# Recognising an exposed strand on a bacterial Hedgehog domain

An exposed strand offers backbone amides and carbonyls that a partner must win away from water. At this site, on a bacterial Hedgehog N-terminal signalling domain-containing protein, the strand runs into a lysine-rich loop and lies beside a largely hydrophobic helix face. A binder must accommodate backbone polarity, positive charge and nonpolar surface together.

Target sequence: MLRLKAGVKPKGMQPEILLAIIVARDVCQRLGKECVITSLTDGNHSKNSLHYKGKAVDLRTRDMERGEQAMYRDQMKDRLGDDYDVVLEEDHLHVEFDPK

Starting minibinder, 82 residues: MKVKLYSSDGKIPASVARYLKRNGIEYEASKAEKDNPYIKKPPKKGSYALVIEKNGRSIAWEIEDEENADENIIALIEVFLQ

A model of the two together, with the target as the first chain:
């Protein structure tokens, strides 16, 4: 089960981010944690943010212990590969599709 | 592709129903029951559970935004139509 938090707007999401979300669901299931999407194309980001292009997603981590957050980040990086940037931030995991 | 929608009263936004009918997408709308294979808890009032089944796989979403539920449900379905 994927939870879409109130205020999150999925309109404009690209297929590469849907894949990242499916991977996130599977990683959260292995960690015994709920997978909660906290931002897609919504929110207040920088003007050129990949969020507004449907190429980024923020995932909730505030309900996880520090070690669990690191496992979330590392398993996401491992499964998604080098075309994705996975960044653990203060209260969420930021995942974006930015192939080189 | 088949869509299943669950809500506290078994109803869905009229705009979602029209969208599904216009696009010929098979769908069901109901209350979530205790033994639901896709969701563990029935949606709260104002929330929806959306299940999209395609190619033998299913993805279940809980949508918490009552005000924008119709737009969000449609947008999620549209990603799978691409």
């Amino acid at each position: 089960m994927l939870r879409l938090k109130a205020g999150v707007k999925p309109k404009g999401m690209q297929p590469e981010i849907l894949l990242a979300i499916i991977v996130a669901r599977d990683v959260c299931q292995r960690l015994g944690k709920e997978c909660v999407i906290t931002s897609l194309t919504d929110g207040n980001h920088s003007k050129n943010s990949l969020h507004y292009k449907g190429k980024a997603v923020d995932l909730r981590t505030r309900d996880m212990e520090r070690g669990e957050q690191a496992m979330y980040r590392d398993q996401m990086k491992d499964r998604l590969g080098d075309d994705y940037d996975v960044v653990l931030e203060e209260d969420h995991l930021h995942v974006e599709f930015d192939p080189k | 592709m088949k869509v299943k929608l669950y809500s506290s009263d078994g109803k869905i936004p009229a705009s979602v129903a029209r969208y599904l009918k216009r696009n010929g997408i098979e769908y069901e709308a109901s209350k979530a029951e205790k033994d639901n294979p896709y969701i563990k808890k029935p949606p709260k009032k104002g929330s929806y559970a959306l299940v999209i089944e395609k190619n033998g796989r299913s993805i279940a979403w809980e949508i918490e935004d009552e005000e924008n539920a119709d737009e969000n449900i449609i947008a999620l379905i549209e990603v799978f139509l691409q």

All structures here are computed, and so is every verdict on whether an edit helps, harms or preserves binding; none is measured.

In the starting model, the binder's fourth strand and the following loop pair with the target, with backbone hydrogen bonds from binder Ala60, Glu62 and Glu64 to target Leu2 and Leu4. Binder Trp61 rests among target Leu2, Leu18, Ile21 and Ile37, while the binder's second helix crosses the target loop at Pro10. Each round edits the incumbent, the best design so far, and edits are carried forward only if the variant comes out ahead.

## Round 1: A75L

A75L, in the binder's second helix, comes out far behind in the prediction. Leucine packs against target Pro10 and Lys11 just as alanine does, and binder Glu64 even gains a hydrogen bond to the backbone of target Ala6. The contacts do not explain the loss, though a bulky side chain may hinder the helix's approach to the loop.

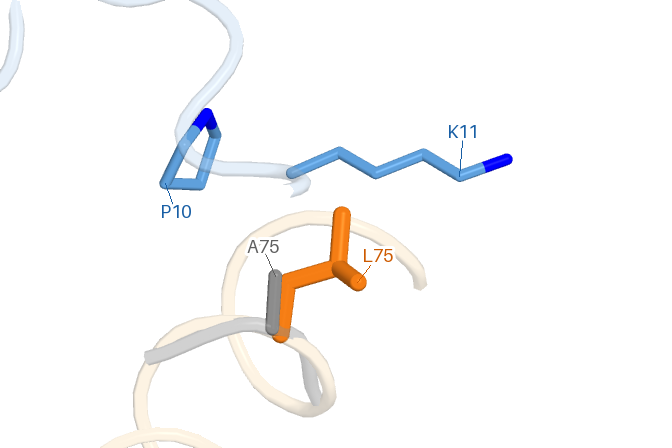
A75L beside target Pro10 and Lys11, with the old side chain gray, the new one orange and target residues blue. In every panel, a dashed line is a polar contact in that particular model; the text goes by what most predictions agree on, which may be fewer bonds.

## Round 2: Y38S

The loop edit Y38S comes out about level with the incumbent. Tyrosine and serine alike only graze target Met1, which suggests that the ring contributes little to the interface.

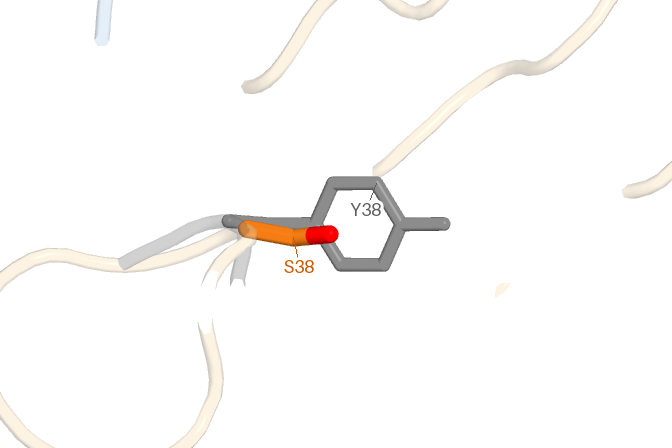
Y38S, with no target residue near enough to be drawn.

## Round 3: E64R, D65Y and A75Y

Together, E64R, D65Y and A75Y come out behind in the prediction. In the binder loop, Arg64 touches target Ala6 but gives up glutamate's salt bridge to target Arg3 and its backbone pairing with Leu4. Binder Tyr65 makes no lasting contact, and the hydrogen bond to target Gly7 passes to binder Glu66. On the helix, Tyr75 still meets target Pro10 and Lys11. Removing acids beside a basic segment is a plausible cost, but it cannot be separated from the added bulk at position 75.

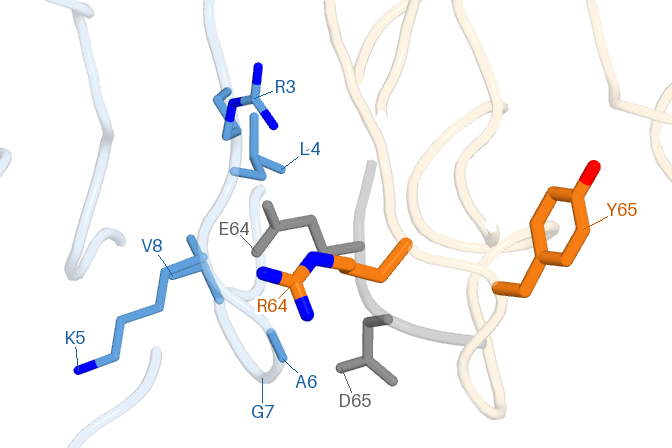
E64R and D65Y along the target segment from Arg3 to Val8.

## Round 4: N68H, N72D and A75D

The prediction is essentially unchanged by N68H, N72D and A75D. Binder Asp72 trades asparagine's hydrogen bond to the target Val8 backbone, and its contact with Pro10, for a salt bridge to target Lys9. Binder His68, in the loop before the helix, settles against that same lysine, and Asp75 keeps alanine's contacts. The gains and losses may offset one another.

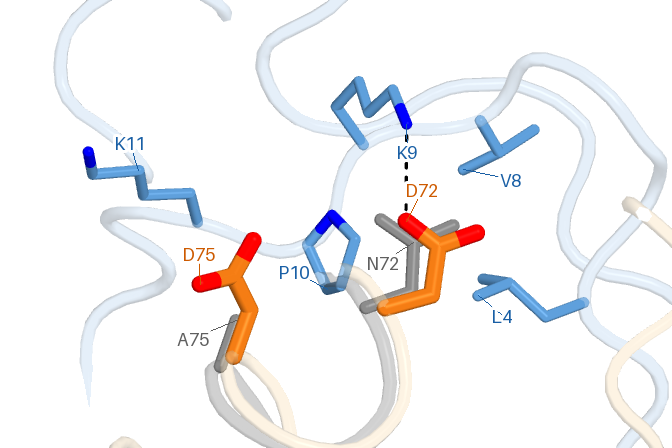
N72D and A75D with target Leu4, Val8, Lys9, Pro10 and Lys11.

## Round 5: E62Y

E62Y, on the binder's fourth strand, comes out ahead in the prediction and is carried forward. Tyrosine preserves the backbone hydrogen bonds to target Leu2 and Leu4 and still lies against Met1 and Arg3. What disappears is a negative charge close to target Glu34. Relief of that repulsion is a reasonable explanation, and a less polar side chain may also suit the methionine and the aliphatic stem of the arginine.

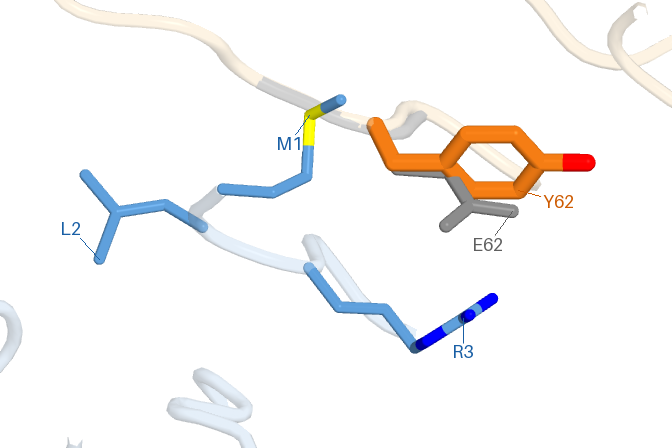
E62Y with target Met1, Leu2 and Arg3.

## Round 6: I59V

Against the new incumbent, the strand edit I59V finishes about even. Both β-branched side chains reach target Ile22, so isoleucine's extra carbon appears dispensable.

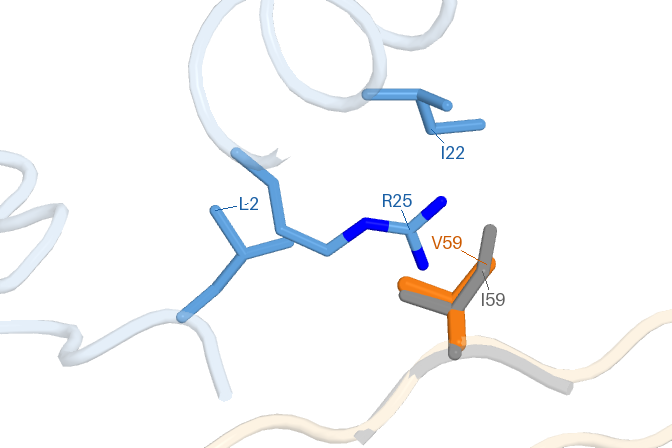
I59V with target Leu2, Ile22 and Arg25.

## Round 7: K41Y

K41Y, in a binder loop, makes no appreciable difference to the prediction. Lysine has no persistent partner on the target, whereas tyrosine lies against target Met1 and Arg3 and hydrogen-bonds to Arg3 and Glu34. Binder Lys40 also reaches target Met1. The richer contacts leave the tie unexplained; ordering a loop and displacing water may cost as much as they return.

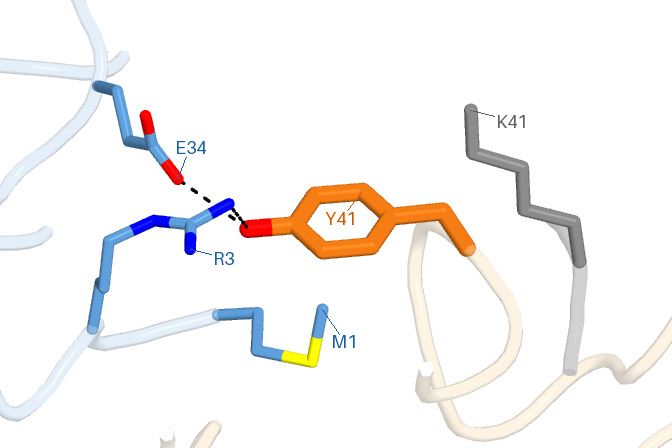
K41Y with target Met1, Arg3 and Glu34.

## Round 8: I39W, R57Y and L76W

With I39W, R57Y and L76W, the design falls far behind in the prediction. In the incumbent, binder Ile39 touches target Met1 from a loop, binder Leu76 meets target Pro10 from the helix, and binder Arg57, on the fourth strand, has no stable contact. The variant cannot be placed reliably on the target. Crowding by tryptophan is plausible, but no single edit can be blamed.

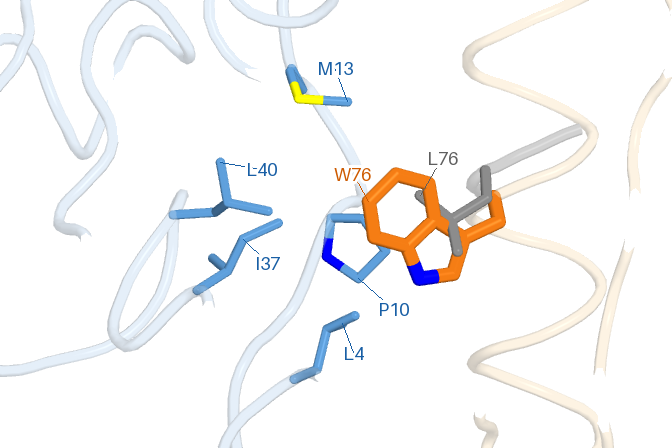
L76W with target Leu4, Pro10, Met13, Ile37 and Leu40.

## Round 9: A60P

A60P comes out behind in the prediction. This binder strand position retains its contact with target Met1 and backbone bonding to Leu2, and it now touches Arg25, so the contacts alone show no defect. Proline, however, lacks an amide hydrogen and restricts the backbone, which probably makes for poorer strand pairing.

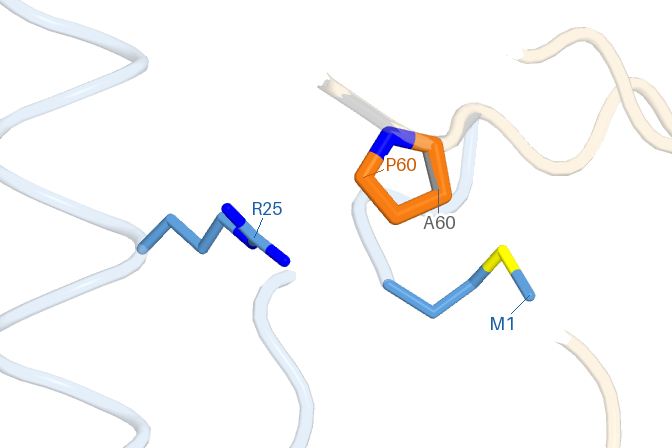
A60P with target Met1 and Arg25.

## Round 10: N72F

The helix edit N72F puts the design far behind in the prediction. Binder Asn72 fits against target Leu4 and Pro10 and hydrogen-bonds to the Val8 backbone; with phenylalanine, no dependable bound arrangement emerges. Since the aspartate variant in round 4 loses that hydrogen bond and stays level, the size of the ring is the likelier problem.

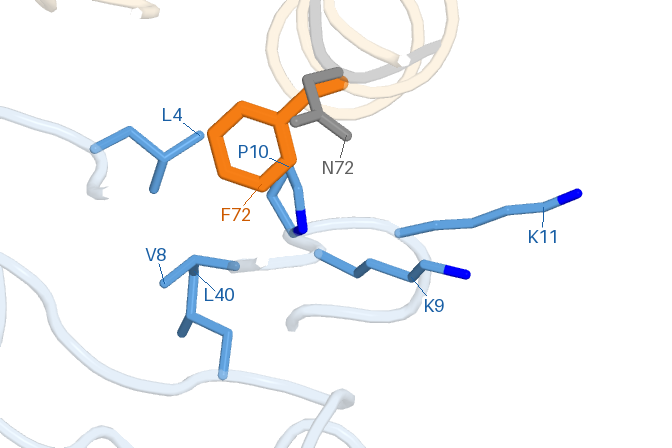
N72F, laid onto the earlier design's pose, with target Leu4, Val8 through Lys11, and Leu40.

## Round 11: V51A, R57M and I59V

V51A, R57M and I59V together come out roughly level. Binder position 51, on the third strand, remains outside the interface. On the fourth, Met57 joins Val59 against target Ile22, and binder Glu64 adds a hydrogen bond to the target Ala6 backbone. In this combination, wider coverage of the target helix brings no predicted benefit.

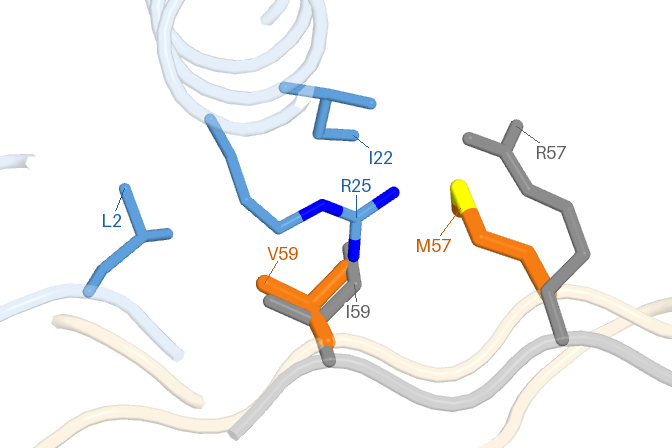
I59V and R57M with target Leu2, Ile22 and Arg25.

## Round 12: L5V, S47L and A75G

The combination of L5V, S47L and A75G comes out ahead in the prediction, and all three join E62Y in the incumbent. Neither binder position 5, on the first strand, nor 47, in a loop, holds a target contact before or after. Gly75 only brushes target Pro10 and Lys11, but farther along the binder, Val79 gains target Pro15 and Gln82 hydrogen-bonds to the target Met13 backbone. Binder Glu64 shifts its packing from target Ala6 to Leu4.

Removing the methyl group may let the helix seat better, a reading consistent with the cost of leucine here. Glycine is not tested alone, however, and the other edits could act through the binder's fold.

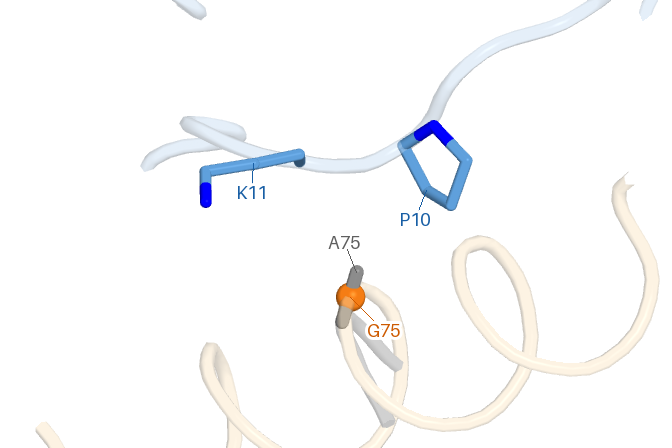
A75G with target Pro10 and Lys11.

## Round 13: W61V

W61V, on the pairing strand, holds about level with the new incumbent. Valine keeps target Leu2 and touches Arg3 but loses tryptophan's reach to Leu18, Ile21 and Ile37. Binder Arg57 and Ile59 pick up target Ile22 and Leu2, respectively, and may compensate. A residue with extensive contacts can still prove replaceable.

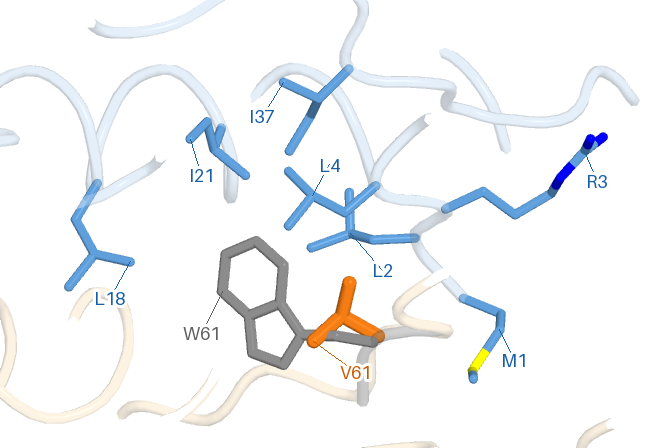
W61V with target Met1 through Leu4, Leu18, Ile21 and Ile37.

## Round 14: A60F, W61I and F80T

A60F, W61I and F80T leave the design behind in the prediction. Binder Phe60 loses the backbone pairing with target Leu2, binder Ile61 meets only the target strand from Leu2 to Leu4, and binder Thr80 scarcely reaches target Leu18, where phenylalanine rests in the incumbent. Binder Ile39 and the Gln82 hydrogen bond also disengage, although binder Lys40 and Ile59 find target Met1 and Leu18. Weakening the pairing and the hydrophobic cover at once may exceed what neighbours can repair, but each edit's share is unknown.

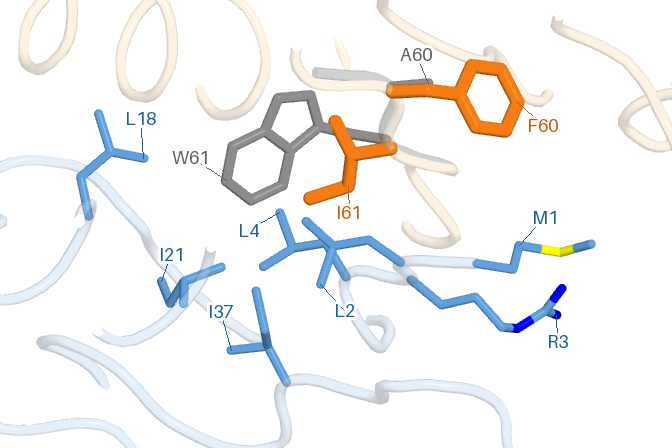
W61I and A60F with target Met1 through Leu4, Leu18, Ile21 and Ile37.

## Round 15: S58T, Y62E and N72V

The prediction barely distinguishes S58T, Y62E and N72V from the incumbent. Binder strand position 58 bonds to target Arg25 through its backbone, which threonine preserves. Binder Val72 keeps target Pro10 but loses Leu4 and the hydrogen bond to Val8. Binder Glu62 again sits near target Glu34, this time with a salt bridge to target Arg3 that may offset the repulsion. The disadvantage of glutamate in round 5 thus seems to depend on context.

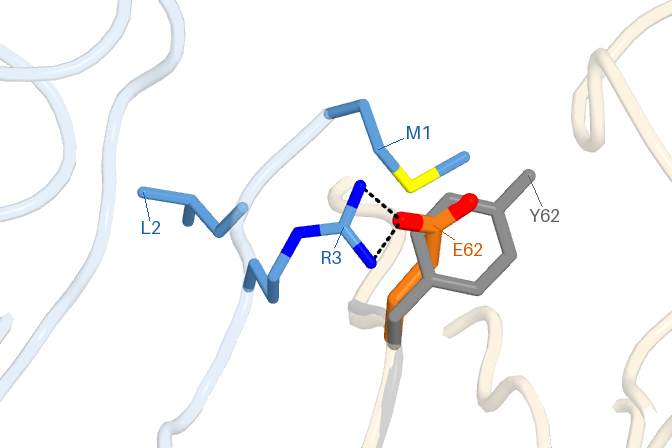
Y62E with target Met1, Leu2 and Arg3.

## Round 16: Y62I

Y62I comes out about even. Isoleucine maintains the strand pairing and the contacts with target Met1 and Arg3. This suggests that an aromatic ring is unnecessary at binder position 62, and that an uncharged side chain able to pack there will serve.

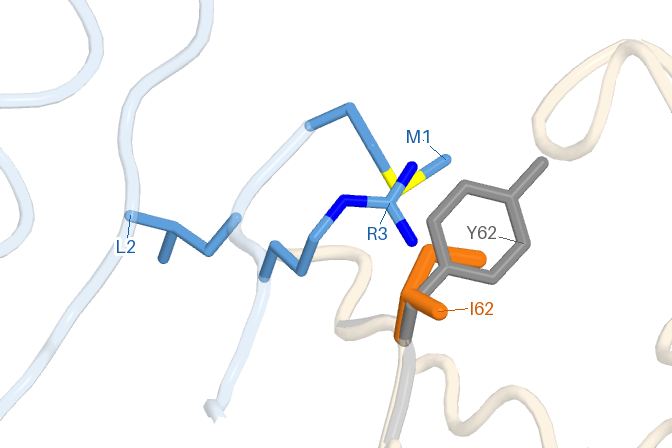
Y62I with target Met1, Leu2 and Arg3.

## Round 17: N72Y

N72Y lands far behind in the prediction. Tyrosine spreads over target Leu4 and Gly7 through Pro10, but the hydrogen bond to Val8 is gone, and binder Val79 loses target Pro15. Variants with aspartate or valine here stay level while both aromatic rings fare badly, so bulk probably disturbs the seating of the helix.

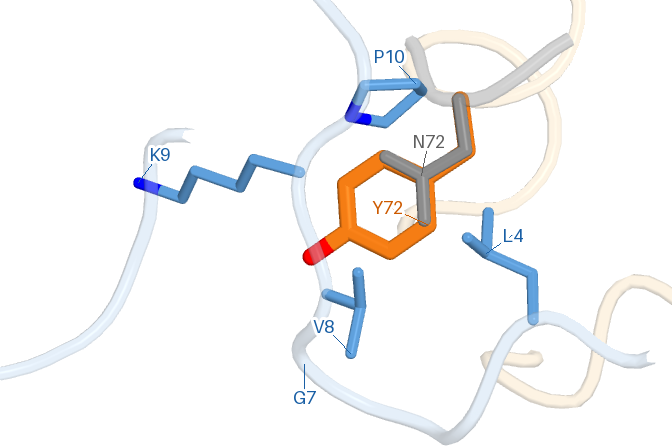
N72Y with target Leu4 and Gly7 through Pro10.

## Round 18: E66K

Reversing a charge with E66K leaves the prediction much as it is. Neither side chain at this binder loop position engages the target consistently, which may be why the target's nearby basic residues impose no evident penalty.

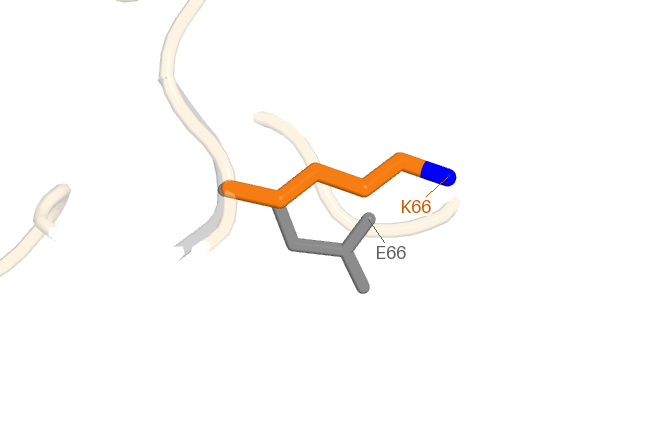
E66K, with no target residue within drawing distance.

## Round 19: A60I

A60I finishes roughly level with the incumbent. Backbone pairing with target Leu2 survives, although binder positions 60 and 39 lose target Met1 and binder Ser58 loses its bond to target Arg25. Set beside proline and phenylalanine, isoleucine suggests that regular strand pairing matters more here than smallness.

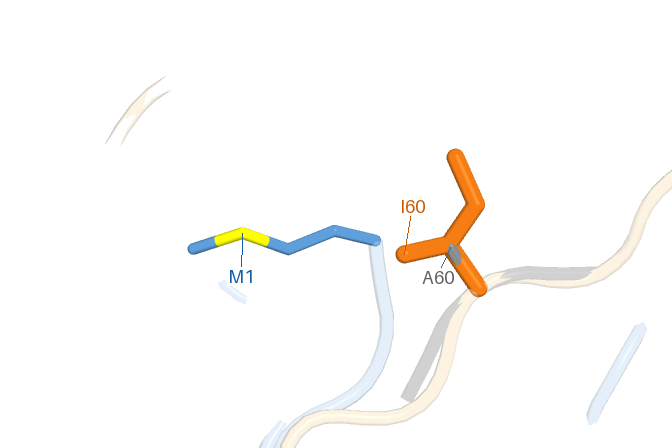
A60I beside target Met1.

## The design with L5V, S47L, E62Y and A75G

The best design is the incumbent from round 12, which carries L5V, S47L, E62Y and A75G. It comes out far ahead of the starting design in the prediction, and its interface is modelled with confidence.

Final sequence: MKVKVYSSDGKIPASVARYLKRNGIEYEASKAEKDNPYIKKPPKKGLYALVIEKNGRSIAWYIEDEENADENIIGLIEVFLQ

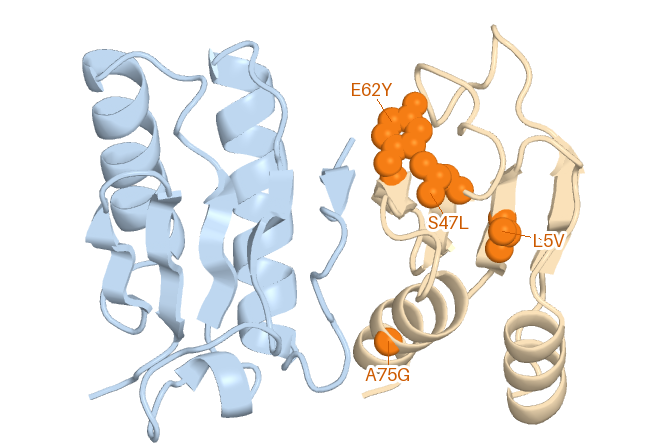
The final complex, with the target pale blue, the binder pale orange and side chains that differ from the start as orange spheres.

## What this target wants from a binder

The predictions favor a binder whose backbone pairs with target Leu2 and Leu4 through positions 60, 62 and 64. Binder position 60 accepts alanine or isoleucine, while proline is disfavored and phenylalanine is suspect. At 62, uncharged tyrosine or isoleucine packs without bringing an acid near target Glu34, though glutamate is tolerated in one combination. Binder Glu64 and Asp65 seem worth keeping for their bonds to target Arg3 and Gly7, on the evidence of a combined edit.

Along the target loop, the predictions favor compact side chains on the binder helix. Position 72 suits asparagine, tolerates aspartate or valine alongside other edits, and should avoid aromatic rings. Position 75 is best kept small, with glycine in the leading design, and leucine is a safer choice than tryptophan at 76.

Binder Ile59, Trp61, Val79 and Phe80 supply the modelled hydrophobic cover around target Leu18 and Ile22. Either 59 or 61 can shrink to valine, but trimming 61 and 80 while disturbing the strand is disfavored. Added peripheral contacts do not reliably improve predicted binding, which appears to depend more on intact pairing and an uncrowded helix.